The target is a protein from an Actinomycetes bacterium that contains a phosphotyrosine protein phosphatase I domain.

Target sequence: MKKVLFVCVGNAGRSQMAQAFYERRGGEARSAGSRPETEVHQAVGEAMEEIGVDIWNRRPKRLEQADVEWADVVVRMRCGDVCPVISGKEYLDWNLTDPAGLCLEEVRELRAVIEQKVAAL

Starting design, a 65-residue minibinder: SEKIAYFLLFILLFDIEDKELMKFIYEVTQNMSLEEIEEIEKEVVSKEFDEGKELLIERLKEKQQ

The predicted pose of the binder on its target:
């Protein structure tokens, strides 16, 4: 399976869920953020726990060059629509809602979208 | 290549989405040595987000001829 790096802003929601789903499939994944938060979002942790996945102890971290070098695929998880063609690495940009401020019901919907996108990798 | 990884790092780390800015960063970084890129990376990573982004662009403009 390809090594995947998931990147969002806070590394407290979208990229943590994506990493957990890819790892559950037996894949090697990392996640990081441009502006890491201090901990996983409460609603995100709850939504993942509901399906038997414990990410409460995951610590958001800042994106580093070593993470990008390591990856075969880089997935950007932003509210942007930029898709540059970059030689030598597969680069994807998933336009996913930032879960900050979302209620648990909204996070469950985002969780399902992320699970399906990760399954297609 | 390692230069492609640094290009991706810069656009992802600073939330750069503007296509003209991405093209600028790509073109300048591909013409720089790895040592020069590494020095810029260390400098900009040490800064707060907005200051680091502004500094990145400033340093890359200085390297452009």
């Amino acid at each position: 399976m390809k090594k995947v790096l998931f990147v969002c802003v806070g590394n407290a929601g979208r990229s943590q869920m994506a990493q957990a789903f890819y790892e559950r499939r037996g894949g090697e994944a990392r996640s990081a953020g441009s502006r890491p938060e201090t901990e996983v979002h409460q609603a995100v942790g709850e939504a993942m726990e509901e399906i038997g996945v414990d990410i409460w102890n995951r610590r958001p971290k800042r994106l580093e060059q070593a993470d990008v070098e390591w990856a075969d695929v880089v997935v950007r998880m932003r509210c942007g629509d930029v898709c540059p063609v970059i030689s030598g690495k597969e680069y994807l940009d998933w336009n996913l809602t930032d879960p900050a401020g979302l209620c648990l019901e909204e996070v469950r919907e985002l969780r399902a979208v992320i699970e399906q996108k990760v399954a297609a990798l | 290549s390692e230069k492609i990884a640094y290009f991706l790092l810069f656009i992802l780390l600073f939330d750069i989405e503007d296509k003209e800015l991405m093209k600028f960063i790509y073109e300048v970084t591909q013409n720089m040595s790895l040592e020069e890129i590494e020095e810029i990376e260390k400098e900009v990573v040490s800064k707060e987000f907005d200051e680091g982004k502004e500094l990145l662009i400033e340093r890359l403009k200085e390297k452009q001829q």

The site on the target includes nonpolar residues (Val7, Leu63, Val68, Ile86, Tyr91), arginines (Arg35, Arg62, Arg76, Arg78) and the acidic Glu69. The binder meets it mainly with its first helix and the following loop. Changes are always to the binder, and the contact partners named are the target's. Every structure and effect on binding here is computed, not measured.

## Variant 1

Ile4 to Phe and Ala5 to Phe alter first-helix residues that touch the target's Ile86 and its Val68 and Glu69, respectively. Asp15 to Glu lengthens a loop residue that hydrogen-bonds to Ser34 and forms a salt bridge with Arg78. Predicted binding decreases, and no reliable pose emerges. Crowding is plausible, but no single change can be blamed.

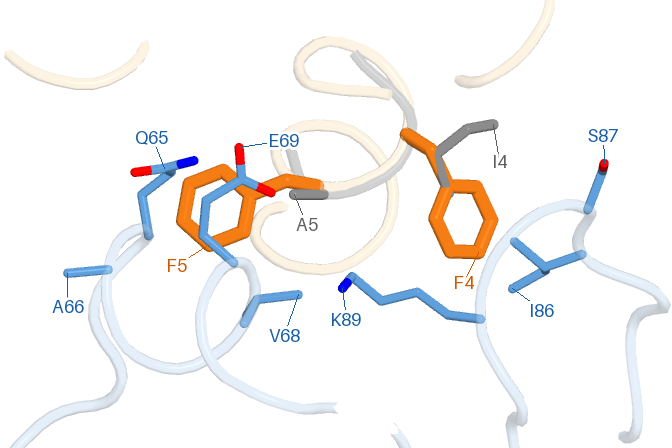
Ile4 to Phe and Ala5 to Phe on the earlier pose near Val68, Glu69 and Ile86, with old side chains gray, new ones orange and target residues blue. These views use one predicted model apiece and draw its polar contacts as dashes; the discussion ignores those that don't recur across predictions.

## Variant 2

Ile11 to Val shortens a first-helix residue that only grazes the target's Arg76. In the model, the binder roughly matches the starting design, which stays. Valine grazes Arg76 too, so the missing carbon probably contributes little.

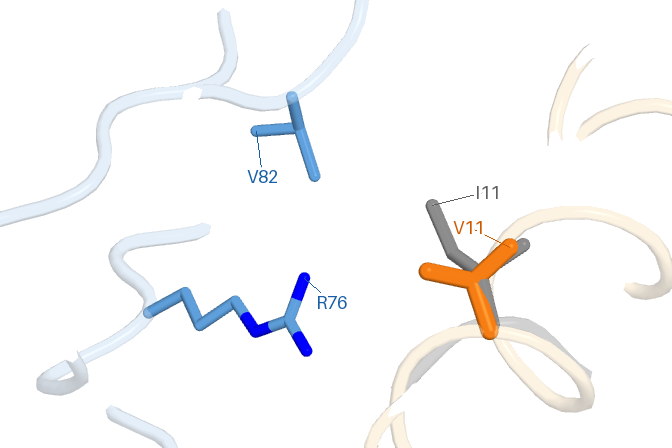
Ile11 to Val, with the target's Arg76 and Val82.

## Variant 3

Ala5 to Gln puts a longer, polar side chain where alanine rests against the target's Val68 and Glu69. The binder appears better at binding in the model and becomes the current lead. Glutamine keeps both contacts and hydrogen-bonds to Gln65, while the binder's Ile11 gains a backbone hydrogen bond with Arg76. The extra reach and polar tip probably help.

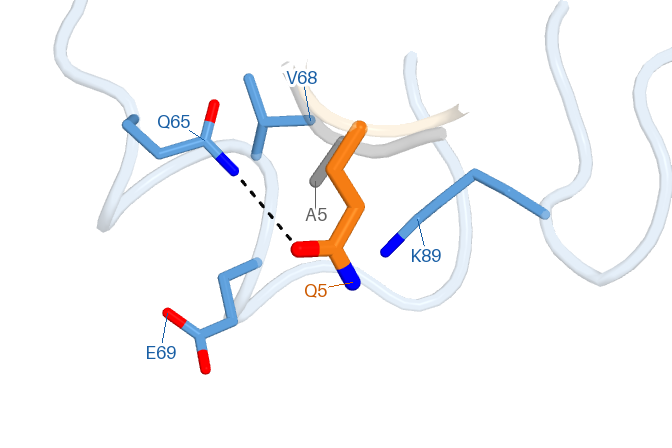
Ala5 to Gln, with the target's Gln65, Val68 and Glu69.

## Variant 4

Leu13 to Arg, Ile16 to Arg and Met22 to Gln come together. Leu13 lies against the target's Arg62, Ile16 makes a backbone hydrogen bond with Arg76, and Met22, in the second helix, has no stable partner. This variant is expected to bind far less avidly than the current lead, and its placement is uncertain. Repulsion between arginines is a possible cause, though untested separately.

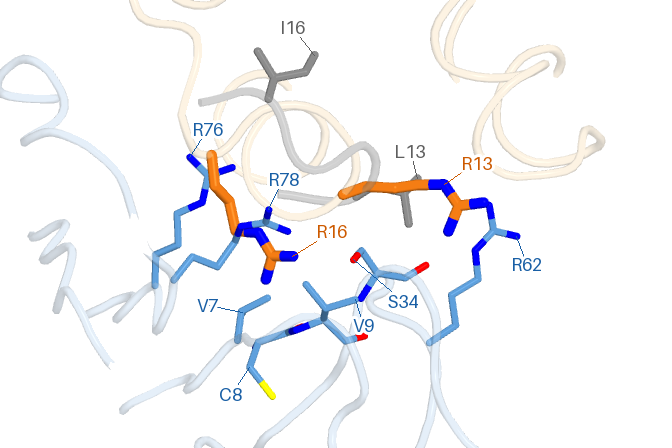
Leu13 to Arg and Ile16 to Arg on the earlier pose, with the target's Arg62, Arg76 and Arg78.

## Variant 5

Leu13 to Asn makes the residue against the target's Arg62 smaller and polar. The predicted effect is strongly unfavorable. Asparagine touches Leu63 instead, suggesting that leucine's hydrocarbon packing along the arginine side chain matters.

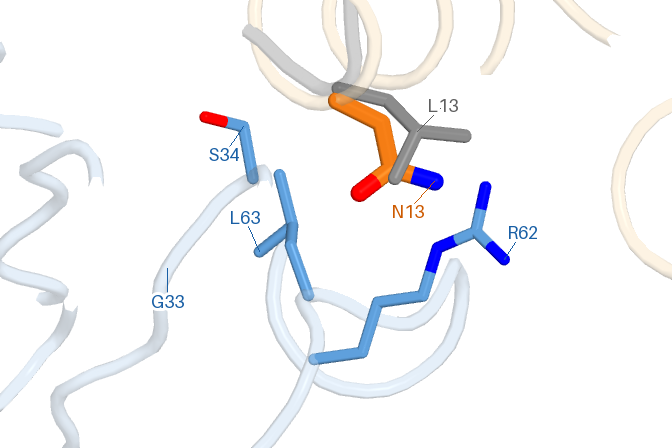
Leu13 to Asn, with the target's Arg62 and Leu63.

## Variant 6

Leu8 to Trp enlarges a first-helix residue that contacts the target's Val68, Ile86, Lys89 and Tyr91. Predicted affinity falls. Tryptophan keeps only Tyr91, and the binder's Ile11 loses its bond with Arg76, although its Tyr26 now reaches Ile86. The rigid double ring may be too bulky here.

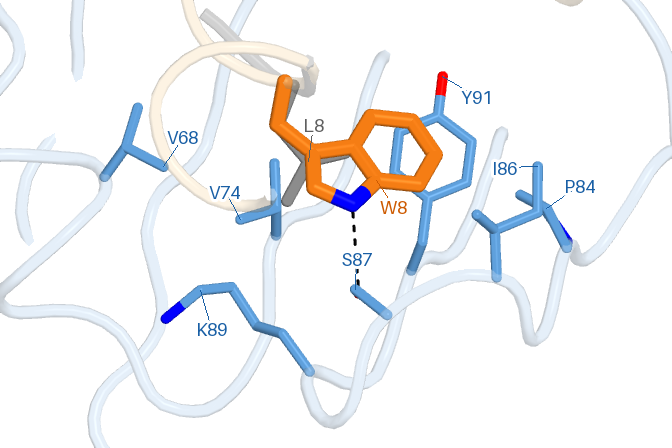
Leu8 to Trp, with the target's Val68, Ile86, Lys89 and Tyr91.

## Variant 7

Phe7 to Leu removes a ring from against the target's Ile86. In the second helix, Lys19 to Arg alters a residue that skims Val82, and Met22 to Arg one without a lasting contact. Computed binding decreases sharply, with no dependable pose. Lost packing or the new arginines could be responsible.

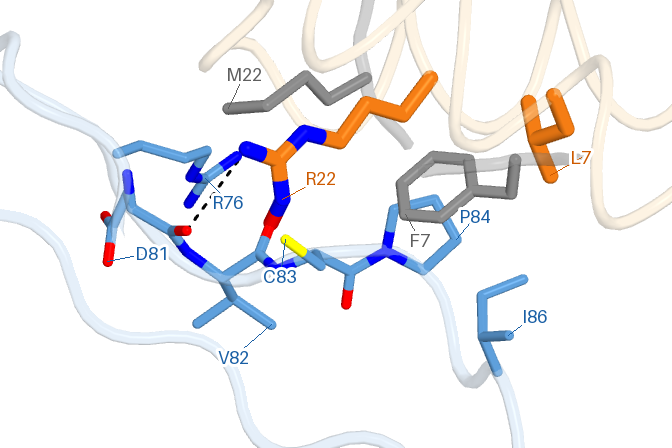
Phe7 to Leu and Met22 to Arg, with the target's Val82, Cys83 and Ile86.

## Variant 8

Asp15 to Gln lengthens and neutralizes the loop residue bonded to the target's Ser34 and Arg78. The modelled binder badly underperforms the current lead and cannot be placed with confidence. A short carboxylate probably suits this spot, lying within reach of both the serine and the nearby positive charge.

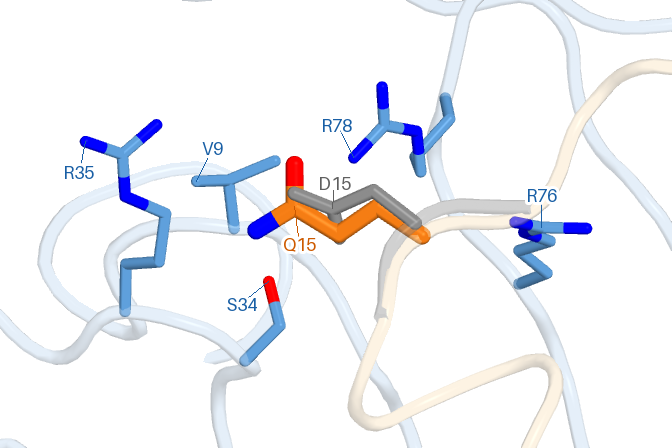
Asp15 to Gln on the earlier pose, with the target's Ser34, Arg76 and Arg78.

## Variant 9

Ile16 to Trp enlarges the loop residue that makes a backbone hydrogen bond with the target's Arg76. The model leaves the binder much worse at binding, without a trustworthy pose. Tryptophan could in principle make the same bond, so its bulk may be pushing the loop out of position.

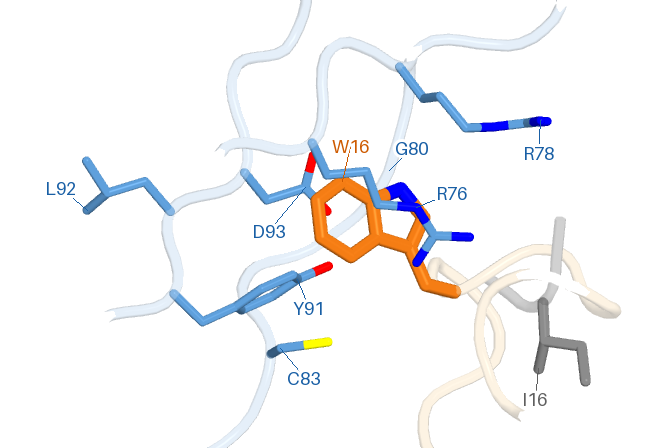
Ile16 to Trp on the earlier pose, with the target's Arg76, Arg78 and Tyr91.

## Variant 10

Leu9 to Phe places a ring where the first helix covers the target's Leu63, Glu64, Gln65 and Val68. This variant is predicted to bind more avidly and becomes the current lead. Phenylalanine has the same partners and perhaps covers them more fully.

Elsewhere, the binder's Leu13 gains Leu63, Asp15 forms a salt bridge with Arg76, and Lys47 makes a backbone hydrogen bond with Arg62. Its Gln5 loses Gln65 and Val68, and Ile11 loses its bond with Arg76, so those contacts seem dispensable.

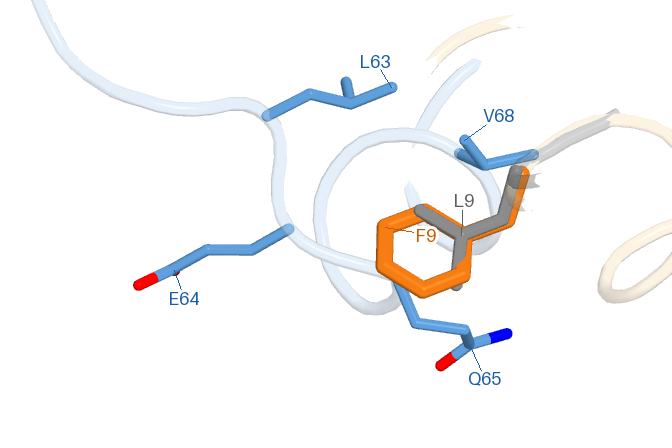
Leu9 to Phe, with the target's Leu63, Glu64, Gln65 and Val68.

## Variant 11

Phe9 to Met swaps the ring on that same patch for a flexible chain. The computed effect is highly unfavorable. Methionine keeps the target's Gln65 and Val68 but loses Leu63 and Glu64, which both leucine and phenylalanine reach. Breadth appears to matter as well as hydrophobicity.

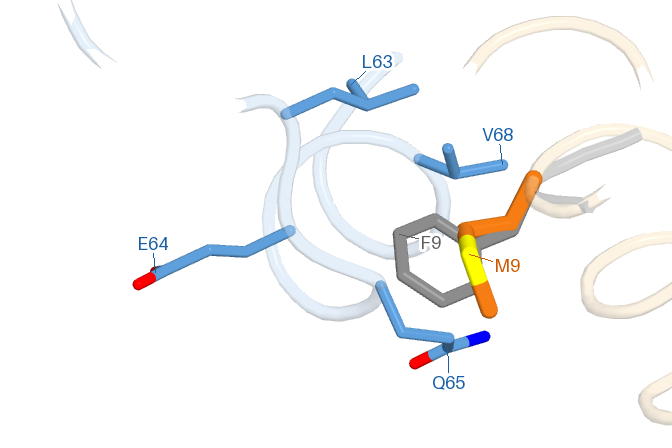
Phe9 to Met, with the target's Leu63, Glu64, Gln65 and Val68.

## Variant 12

Leu8 to Arg adds a charge where leucine now touches the target's Val68, Val74 and Tyr91. Predicted affinity stays about level, and the change is not kept. Arginine retains only Tyr91, and other contacts shift both ways. Tryptophan also retains only Tyr91 yet fares worse, so contacts alone do not explain the difference; arginine's flexibility may.

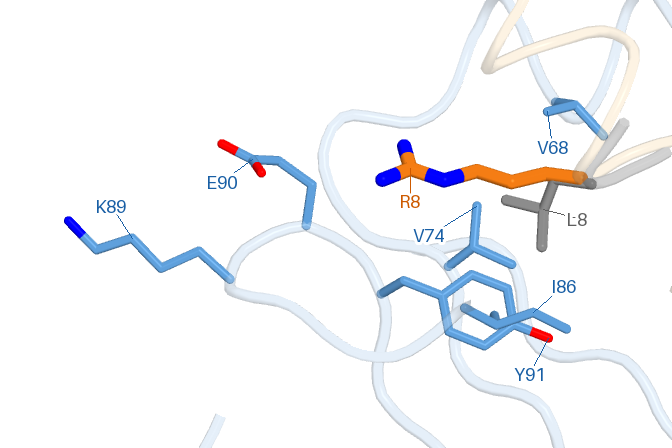
Leu8 to Arg, with the target's Val68, Val74 and Tyr91.

## Variant 13

Ser1 to Phe alters the binder's first residue, which brushes the target's Ser87. Leu13 to Tyr replaces the contact with Arg62 and Leu63, and Lys47 to Asn alters a loop residue with a backbone hydrogen bond to Arg62. Modelled binding decreases greatly.

Phe1 meets Gln65, Val68 and Glu69, and Tyr13 keeps its partners while hydrogen-bonding to Arg62. However, the binder's backbone bonds from positions 45 and 47 to Arg62 disappear. That loss may matter, but it cannot be assigned to one change.

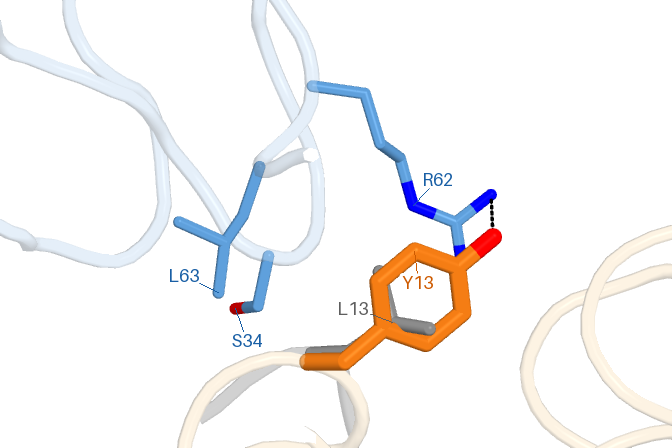
Leu13 to Tyr, with the target's Ser34, Arg62 and Leu63.

## Variant 14

Leu13 to His puts a polar ring in place of the leucine against the target's Arg62 and Leu63. In the prediction, the binder underperforms the current lead. Histidine hydrogen-bonds to Arg62 and the Leu63 backbone, but the binder's Phe9 loses Leu63 and Val68, and Val45 loses its backbone bond with Arg62. The new bonds apparently do not repay the disturbed packing.

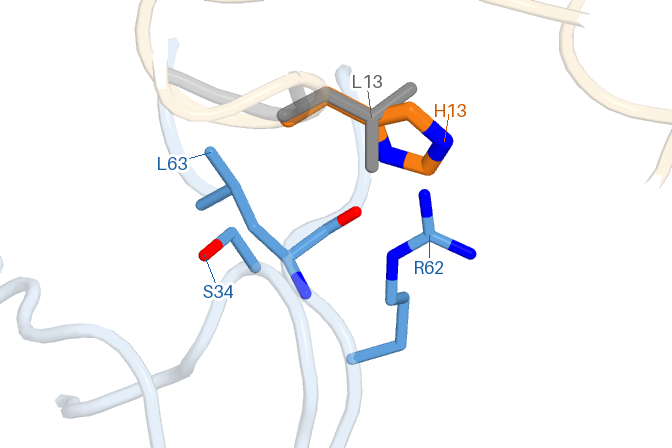
Leu13 to His, with the target's Ser34, Arg62 and Leu63.

## Variant 15

Glu2 to Lys reverses a negative charge near the target's Glu69. Leu8 to Tyr alters the contact with Val68, Val74 and Tyr91, and Phe49 to His alters a fourth-helix residue lying against Ser34 and Arg35. The model makes the binder better at binding, and all three changes enter the current lead.

Lys2 forms a salt bridge with Glu69, and Tyr8 sits against Ile86 and Tyr91. His49 keeps its packing and adds hydrogen bonds to Arg35 and the Ser34 backbone. The binder's Asp15 trades its Arg76 salt bridge for a bond to Ser34. Relieved repulsion and new polar contacts could both contribute, but none of the changes is tested alone.

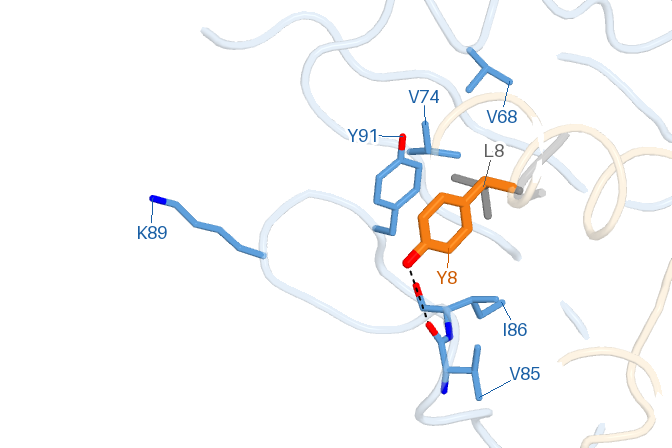
Leu8 to Tyr, with the target's Val68, Ile86 and Tyr91.

## Variant 16

Leu12 to Lys charges a first-helix residue nestled against the target's Val7, Leu63 and Arg76. The binder is expected to bind far less avidly, and the model finds no convincing pose. Burying a positive charge among nonpolar residues and beside an arginine is probably costly.

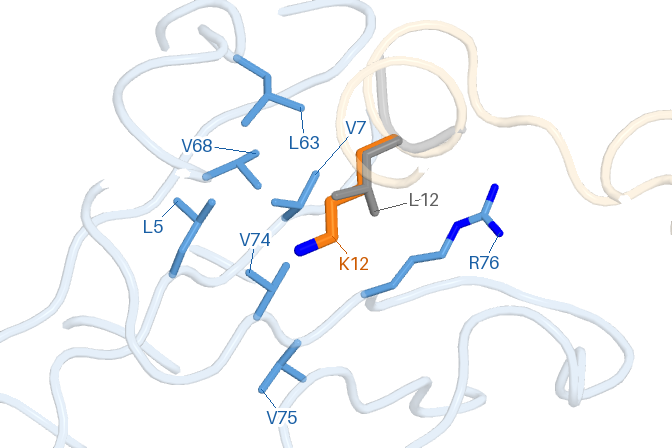
Leu12 to Lys on the earlier pose, with the target's Val7, Leu63 and Arg76.

## Variant 17

Glu17 to Gln neutralizes a loop residue that lies against the target's Arg78 and forms a salt bridge with it. There is little predicted effect, and the current lead stands. Glutamine keeps the packing, while the binder's Asp15 switches from Ser34 to a salt bridge with Arg76, which may compensate.

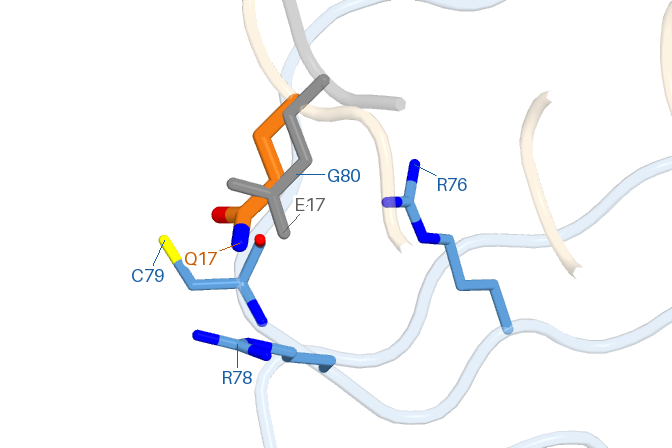
Glu17 to Gln, with the target's Arg76 and Arg78.

## Variant 18

Tyr8 to Arg replaces the ring touching the target's Ile86 and Tyr91. Computed affinity stays about level, so tyrosine remains. Arginine keeps Tyr91 and exchanges Ile86 for a salt bridge with Glu90, apparently an even trade.

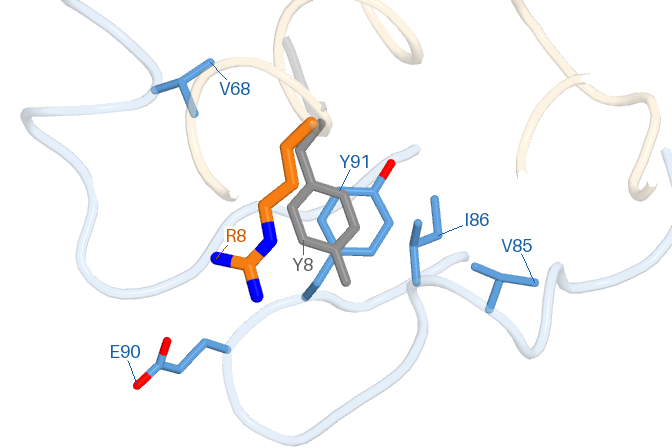
Tyr8 to Arg, with the target's Ile86, Glu90 and Tyr91.

## What the target wants

The best design is variant 15, which carries Glu2 to Lys, Ala5 to Gln, Leu8 to Tyr, Leu9 to Phe and Phe49 to His. It is predicted to bind far better than the starting design, with a confidently modelled interface.

Final sequence: SKKIQYFYFFILLFDIEDKELMKFIYEVTQNMSLEEIEEIEKEVVSKEHDEGKELLIERLKEKQQ

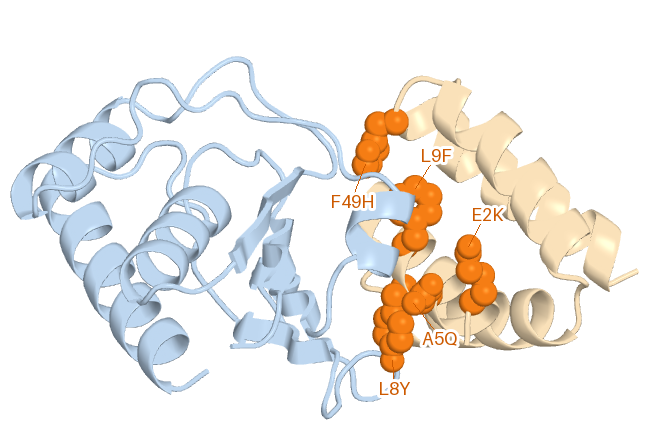
The final complex, with the target pale blue, the binder pale orange and side chains that differ from the start as orange spheres.

The predictions favor a nonpolar core on the binder's first helix: phenylalanine at 9 across the target's Leu63 to Val68 patch, leucine at 12 against Val7, Leu63 and Arg76, and leucine at 13 against Arg62 and Leu63. In the following loop, they favor aspartate at 15, near Ser34 and the arginines, and isoleucine at 16, with its backbone bond to Arg76.

Around that core, glutamine is preferred to alanine at 5. Lysine at 2, facing Glu69, and histidine at 49, facing Ser34 and Arg35, are supported only as a set with tyrosine at 8. Position 8 also accepts arginine against Tyr91, while 11 tolerates valine and 17 glutamine.

The predictions argue against tryptophan at 8 or 16, methionine at 9, lysine at 12, glutamine at 15, and polar replacements at 13, even those that add hydrogen bonds.